# Fitting a nanobody to a mycobacterial GTP cyclohydrolase 1 type 2 homolog

The surface in question is a β-strand, a nearby helix rich in valine and leucine, and the loops around them. It belongs to a GTP cyclohydrolase 1 type 2 homolog from Mycobacterium, and the binder covering it is a 122-residue nanobody. Every structure and outcome here is computed, and none has been checked by experiment.

Target sequence: MSVRLADVIEVLDQAYPPRLAESWDSVGLVCGDPADVVDSVTVAVDATAAVVDEVPEGGLLLAHHPLLLRGVDTVAASTPKGALVHRLIRSGRSLFTAHTNADSASPGSPTRWRRRWV

Starting nanobody: QVQLQESGGGLVQAGGSLRLSCAASGTFILLLATGWYRQAPGKERELVASIFLSSLTNYADSVKGRFTISRDNAKNTVYLQMNSLKPEDTAVYYCAVSSTIHFGKENEYDYWGQGTQVTVSS

Predicted structure:
């Protein structure tokens, strides 16, 4: 049975309701097509280049910290954040953020998340 | 570092029930894939049940309808409710977690607990 990104998003929204996010926050799907098949989910604190490369191709990265919190004027691959977006798209990877809504849903773990990817 | 502590094992008569708990420290258990495995003497460790997030659950055929995996977000704990126990369920039960879950194949788990003994007598 294939799992679609939309199916995983529905589960994530139930676990970490977007309404629990702080008003200034940016949570939810950052990059990826909800209609695509997703083969795995990997959890990490930050969406760094090293973390993205460790995610299996075709996988969803569930990150605690937003990559694009303040937004961007460009996603050109010549910029650091643009390079990460292009890397995700070209490899069939997707990115979802559960930030302050996850803190509110499960307040006991943020410190361990931040050290997980050392 | 993630640490896992299983509890709730013991001796029970066939047909009885037990509830195993897996409490995690050092991470959010609800953000991880959590699996319960068991190993009887002289046998290979086998997956019993797994849960990812709130609703992506899997069960071994031998336990479907009898065992239920669930979680308590407030306590950072995953449970295995075991009903209608049989002597064949006798094993050491282990909790395991992973930062990655794969759909459609067996997961590789990063961290394991020490195990809790379940013994089902006739």
């Amino acid at each position: 049975m294939s799992v679609r990104l939309a199916d995983v998003i529905e589960v994530l929204d139930q676990a970490y309701p977007p309404r629990l996010a702080e008003s200034w926050d940016s949570v939810g799907l950052v990059c990826g097509d909800p209609a695509d098949v997703v083969d795995s989910v990997t959890v990490a604190v930050d969406a760094t280049a090293a973390v993205v490369d460790e995610v299996p191709e075709g996988g969803l990265l569930l990150a605690h910290h937003p990559l694009l919190l303040r937004g961007v004027d460009t996603v050109a691959a010549s910029t650091p954040k643009g390079a990460l977006v292009h890397r995700l798209i070209r490899s069939g990877r997707s990115l979802f953020t559960a930030h302050t809504n996850a803190d509110s849903a499960s307040p006991g773990s943020p410190t361990r998340w931040r050290r997980r990817w050392v | 570092q993630v640490q896992l502590q299983e509890s709730g094992g013991g001796l029970v008569q066939a047909g009885g029930s037990l509830r195993l708990s897996c409490a995690a420290s050092g991470t959010f258990i609800l953000l991880l894939a959590t699996g319960w495995y068991r190993q009887a003497p002289g046998k290979e460790r086998e997956l019993v049940a797994s849960i990812f997030l709130s609703s992506l659950t899997n069960y071994a055929d031998s336990v479907k309808g009898r065992f239920t995996i669930s979680r308590d977000n407030a306590k950072n704990t995953v449970y295995l409710q075991m009903n209608s126990l049989k002597p064949e369920d006798t094993a050491v039960y282990y909790c395991a977690v992973s930062s990655t879950i794969h759909f459609g194949k067996e997961n590789e788990y990063d961290y394991w607990g020490q195990g809790t003994q379940v013994t089902v007598s006739s």

Numbering runs sequentially along each chain, without an antibody scheme. At the start, the binder's CDR3 pairs with the target strand through backbone hydrogen bonds to D39, V41 and V43. CDR2 covers the target's V11, L12 and V41, and CDR1 reaches its Y16 and W113.

Each mutant is built on and compared with the best design so far, called the reference. Substitutions are always in the binder, and the residues they touch are the target's.

## L30->F and L53->T

L30 in CDR1 only brushes Y16, while L53 in CDR2 rests against V11 and L12. The pair is predicted to be tolerated, and the reference is unchanged. In a shifted pose, F30 meets Y16 and A102, and the smaller T53 keeps only V11. Contact added by one loop may offset contact lost by the other.

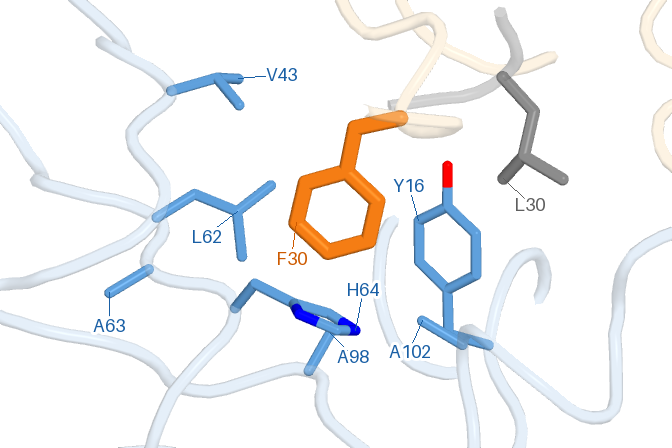
L30->F near target Y16 and A102, with the old binder laid onto the new pose, the old side chain gray, the new one orange and target residues blue. Only one of the repeated predictions is pictured each time, with dashes for its possible hydrogen bonds; only those that persist from model to model count as bonds in the text.

## I29->L and I101->F

I29 in CDR1 has no stable partner, and I101 in CDR3 makes a backbone hydrogen bond to V41. The result is a predicted gain, so both substitutions enter the reference. L29 now lies against V43, and F101 keeps the backbone bond. The new hydrophobic contact is a plausible cause, though neither change is tested alone.

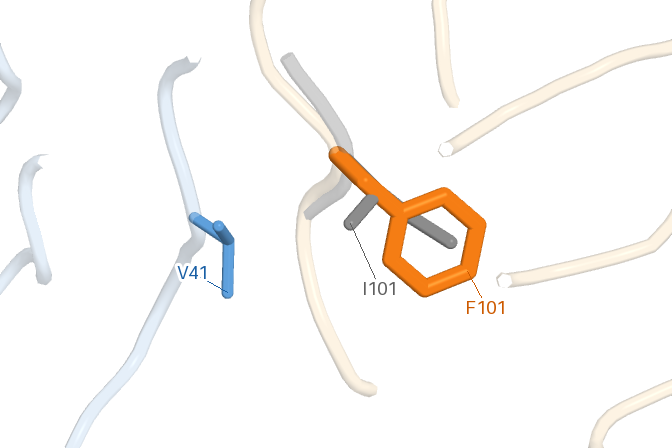
I101->F beside target V41.

## F28->S, F52->V, S55->V and T100->A

In the reference, F28 contacts A102, F52 contacts V41, and S55 grazes V11. T100 hydrogen-bonds to T42 and touches P56. This mutant ranks far worse and cannot be placed reliably on the target. Removing two aromatic rings and a hydroxyl probably strips away too much, but the blame cannot be divided.

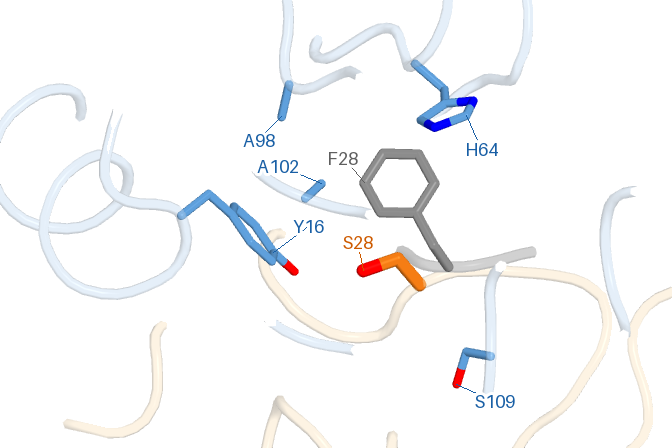
F28->S near target Y16, A102 and S109, with the mutant laid onto the reference pose.

## G26->I and H102->Q

G26 skims W113, and the binder's H102 sits against S40 and P56. The mutant ranks level with the reference and is not kept. I26 only grazes V45 and W113, Q102 retains S40 without P56, and the binder's L32 picks up V41. Neither original residue seems essential.

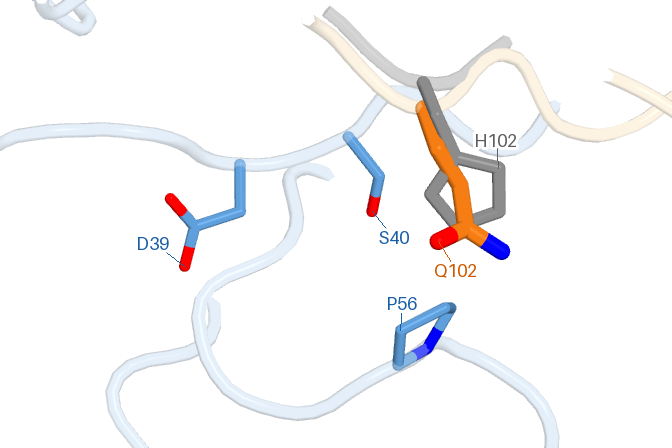
H102->Q with target D39, S40 and P56.

## F28->S, F52->L, S55->G and F103->Q

F28 touches A102, F52 touches V41, and S55 lightly meets V11. F103 nestles among V3, V8, V38, D39, S40 and V41, with a backbone bond to D39. A large predicted loss follows, and no dependable pose emerges. Polar glutamine is likely a poor match for that cluster of valines, although the other substitutions may contribute.

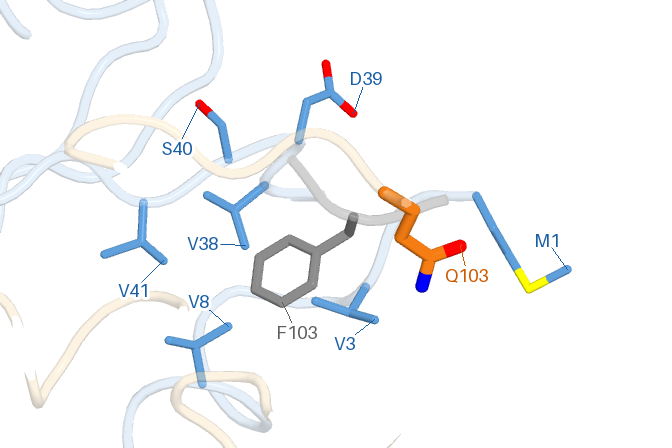
F103->Q among target V3, V8, V38 and V41, with the mutant laid onto the reference pose.

## L32->I, S99->I, F101->L and G104->H

L32 leans on V43, S99 and F101 make backbone bonds to V43 and V41, and G104 has no lasting contact. This mutant is expected to be a weaker binder. The pose moves, yet those interactions persist, and H104 even touches M1 and hydrogen-bonds to its backbone. The contacts do not explain the loss.

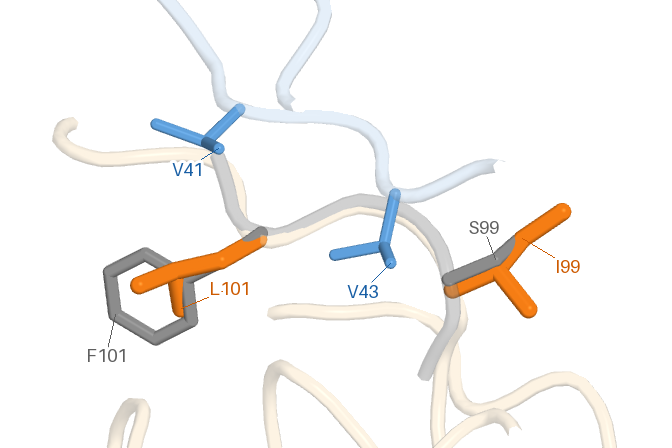
S99->I and F101->L alongside target V41 and V43.

## F103->I

This time the ring among V3, V8, V38 and V41 is replaced on its own. The mutant scores below the reference. I103 keeps the backbone bond to D39 and still touches V3, V38, D39 and S40, but it loses V8 and V41 as the pose shifts. Being hydrophobic is apparently not enough, and the site seems to need the ring's reach.

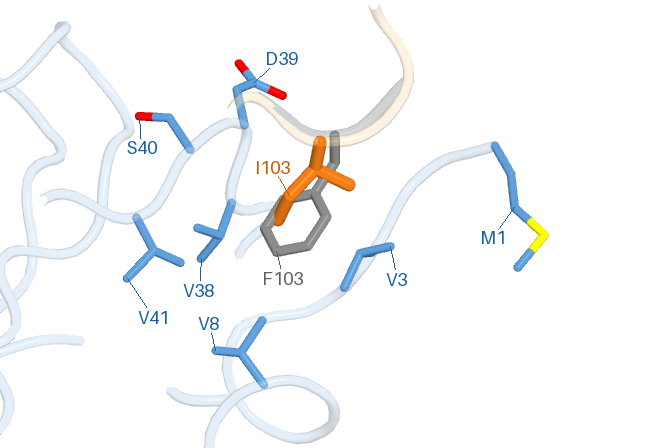
F103->I among target V3, V8, V38 and V41.

## L29->D and F103->L

L29 lies against V43, and F103 fills the valine cluster. Changing both is predicted to be damaging. In the altered pose, D29 finds no regular partner and the binder's L30 takes over at V43. L103 misses V8 and V41 just as isoleucine does, which again suggests too short a side chain, though the new charge at 29 may also cost something.

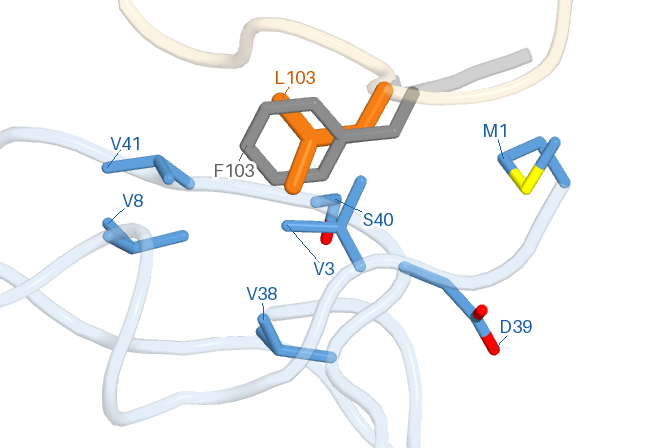
F103->L with target V3, V8, V38 and V41.

## L29->R and F101->P

L29 contacts V43, and F101 pairs its backbone with V41. The mutant scores far below the reference, with no trustworthy placement. Proline lacks an amide hydrogen and bends the chain, so it probably disrupts the strand pairing. Arginine also brings a charge to a hydrophobic contact, and the two effects cannot be separated.

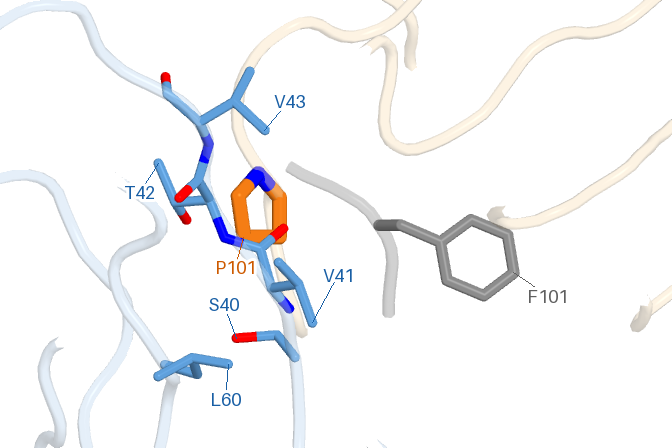
F101->P beside target S40, V41, T42 and V43, with the mutant laid onto the reference pose.

## F28->P and S99->E

F28 rests on A102, and S99 is bonded to the backbone of V43. The outcome is a predicted loss. E99 preserves the bond, but the pose changes, P28 holds no consistent contact, and the binder's L32 leaves V43. Proline may reshape CDR1, or glutamate may sit badly near the valine.

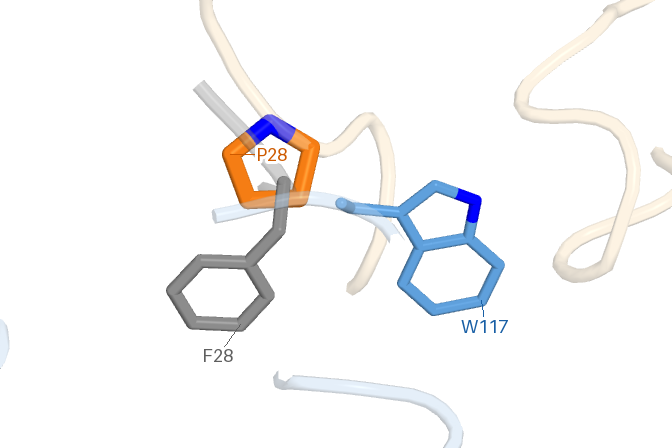
F28->P near target W117, with the old binder laid onto the new pose.

## T27->N, L53->M, F101->L and F103->V

T27 brushes W117, L53 covers V11 and L12, F101 bonds to V41, and F103 occupies the valine cluster. The combination is predicted to be severely damaging and yields no credible pose. Valine is smaller still than the isoleucine that falls short at 103, making it a likely contributor among the four.

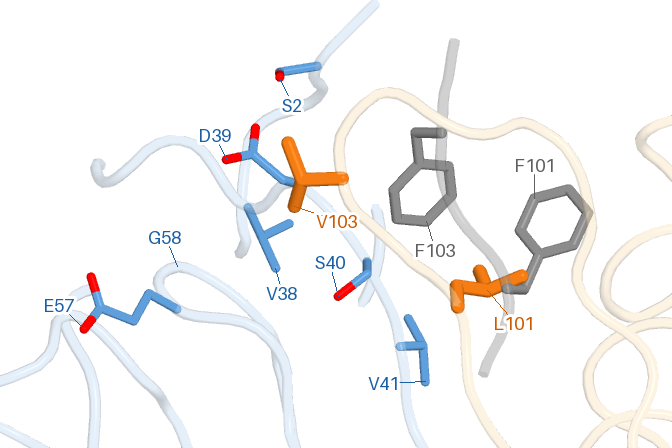
F103->V and F101->L near target V38, D39, S40 and V41, with the mutant laid onto the reference pose.

## L30->G, L31->I, A33->I and F101->V

In the reference, L30, L31 and A33 make no persistent target contact, and F101 has its backbone bond to V41. This set is predicted to be advantageous and becomes the new reference.

The new residues touch little: G30 grazes V43, I31 and I33 remain without partners, and V101 keeps the bond. The pose shifts, however, bringing the binder's L29 to R116, L32 to V41 and F52 to V8, while T100 gives up its T42 hydrogen bond and P56 contact. The benefit seems to come from reseating existing hydrophobic side chains, and no single substitution can claim it.

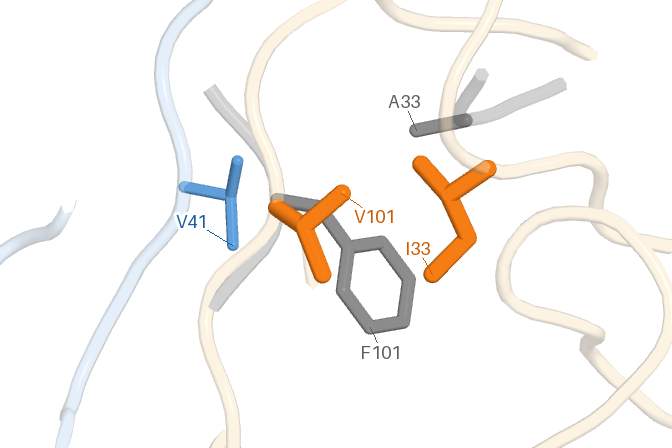
F101->V and A33->I, shown with target V41.

## L32->F

L32 now spans V41 and V43. With phenylalanine there, the nanobody is expected to be a much weaker binder. F32 touches only V43 and the pose moves, so that F52 loses V8 and V11 and L29 loses R116. T100 regains its hydrogen bond to T42, evidently without making up the difference. The ring is probably too bulky for this spot.

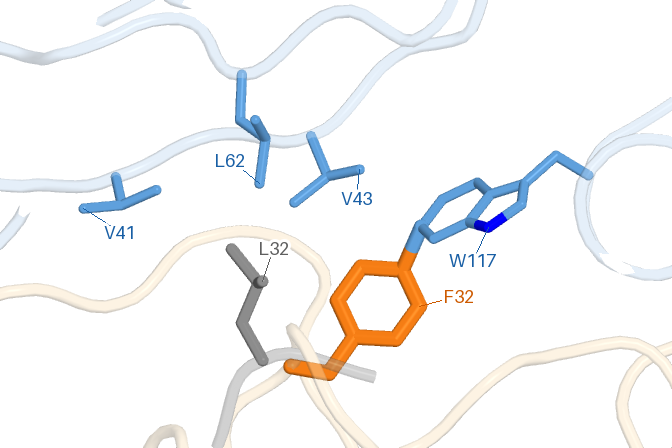
L32->F with target V41, V43, L62 and W117.

## T100->K

T100 makes only glancing contact with V41 and T42. The substitution is predicted to be neutral and is not carried forward. K100 is just as loosely engaged, and the binder's L29 slips off R116. The side chain at 100 likely contributes little in this pose, leaving room for a long, charged residue.

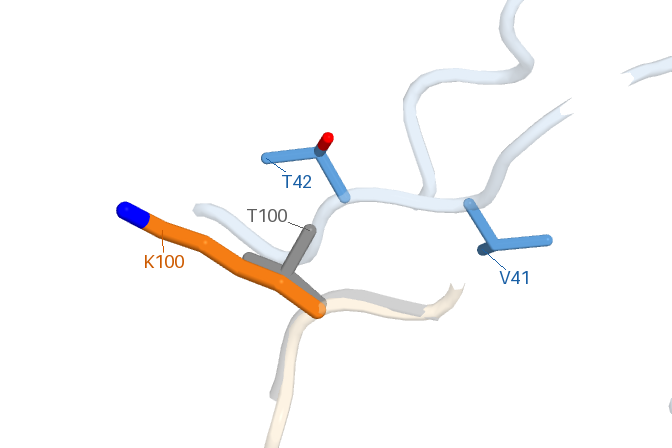
T100->K next to target V41 and T42.

## F28->I

F28 now hovers at the edge of T111, R112, W113 and R116. The mutant ranks better and takes over as the reference. I28 itself merely skims S109, but the binder's L29 trades R116 for W113, L53 adds A15, and S54 forms a hydrogen bond to Q14. Replacing a loosely placed ring may let CDR1 and CDR2 settle more closely.

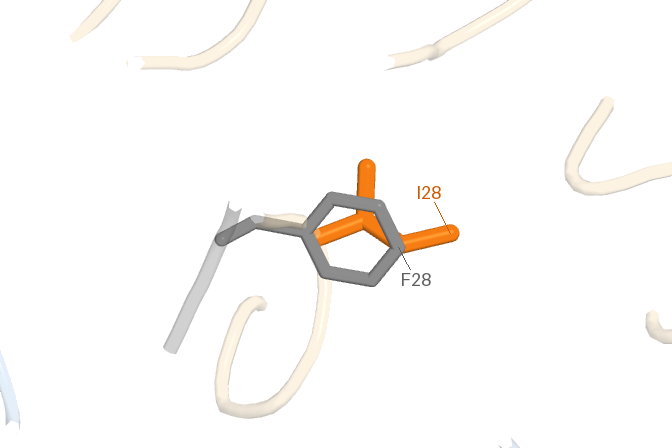
F28->I, with the old binder laid onto the new pose and no target residue close enough to draw.

## V101->M

V101 both bonds to the backbone of V41 and rests against that residue. Methionine brings a large predicted loss, and valine stays. M101 keeps the bond but not the packing. As the pose shifts, the binder's L32 loses L62, L53 loses L12, and S54 loses its bond to Q14, despite restored hydrogen bonds from S99 to V43 and T100 to T42.

Size alone is an unlikely explanation, since an earlier reference carries phenylalanine here. Valine seems instead to suit this particular pose.

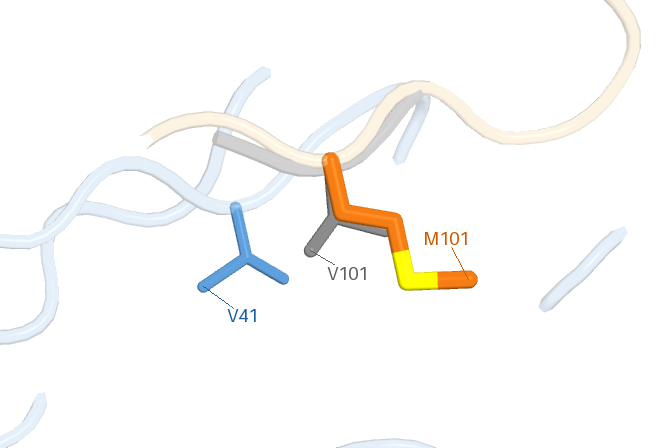
V101->M beside target V41.

## The best design

The best design overall is the F28->I mutant. Relative to the start, it carries F28->I, I29->L, L30->G, L31->I, A33->I and I101->V. It ranks far better than the starting nanobody, and its predicted interface is moderately confident.

Final nanobody: QVQLQESGGGLVQAGGSLRLSCAASGTILGILITGWYRQAPGKERELVASIFLSSLTNYADSVKGRFTISRDNAKNTVYLQMNSLKPEDTAVYYCAVSSTVHFGKENEYDYWGQGTQVTVSS

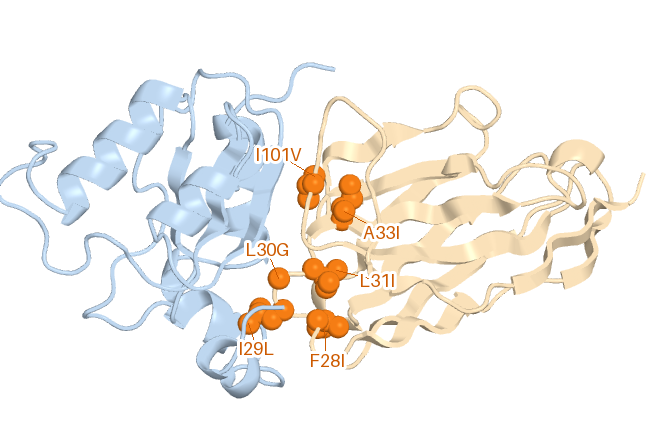
The final complex, with the target pale blue, the binder pale orange and side chains that differ from the start as orange spheres.

## What this target wants

The predictions favor a CDR3 that pairs with the target strand, with binder positions 101 and 103 bonded to the backbones of V41 and D39. Position 103 does best as phenylalanine, which reaches across the target's V3, V8, V38 and V41. In the final pose, 101 prefers compact valine to methionine.

Hydrophobic side chains carry most of the remaining interface. The binder's L32 fits against V41, V43 and L62, and L29 meets W113, with isoleucine favored over phenylalanine next door at 28. The binder's F52, L53 and L56 cover the helix around V11, while S54 adds a hydrogen bond to Q14. Positions 26, 100 and 102 appear more forgiving.

The predictions argue against smaller side chains at 103, a ring at 32 and methionine at 101. Proline at 28 or 101 and charge at 29 also look unfavorable, though each is seen only alongside another substitution. An extra hydrogen bond does not appear to repay disturbing the hydrophobic fit.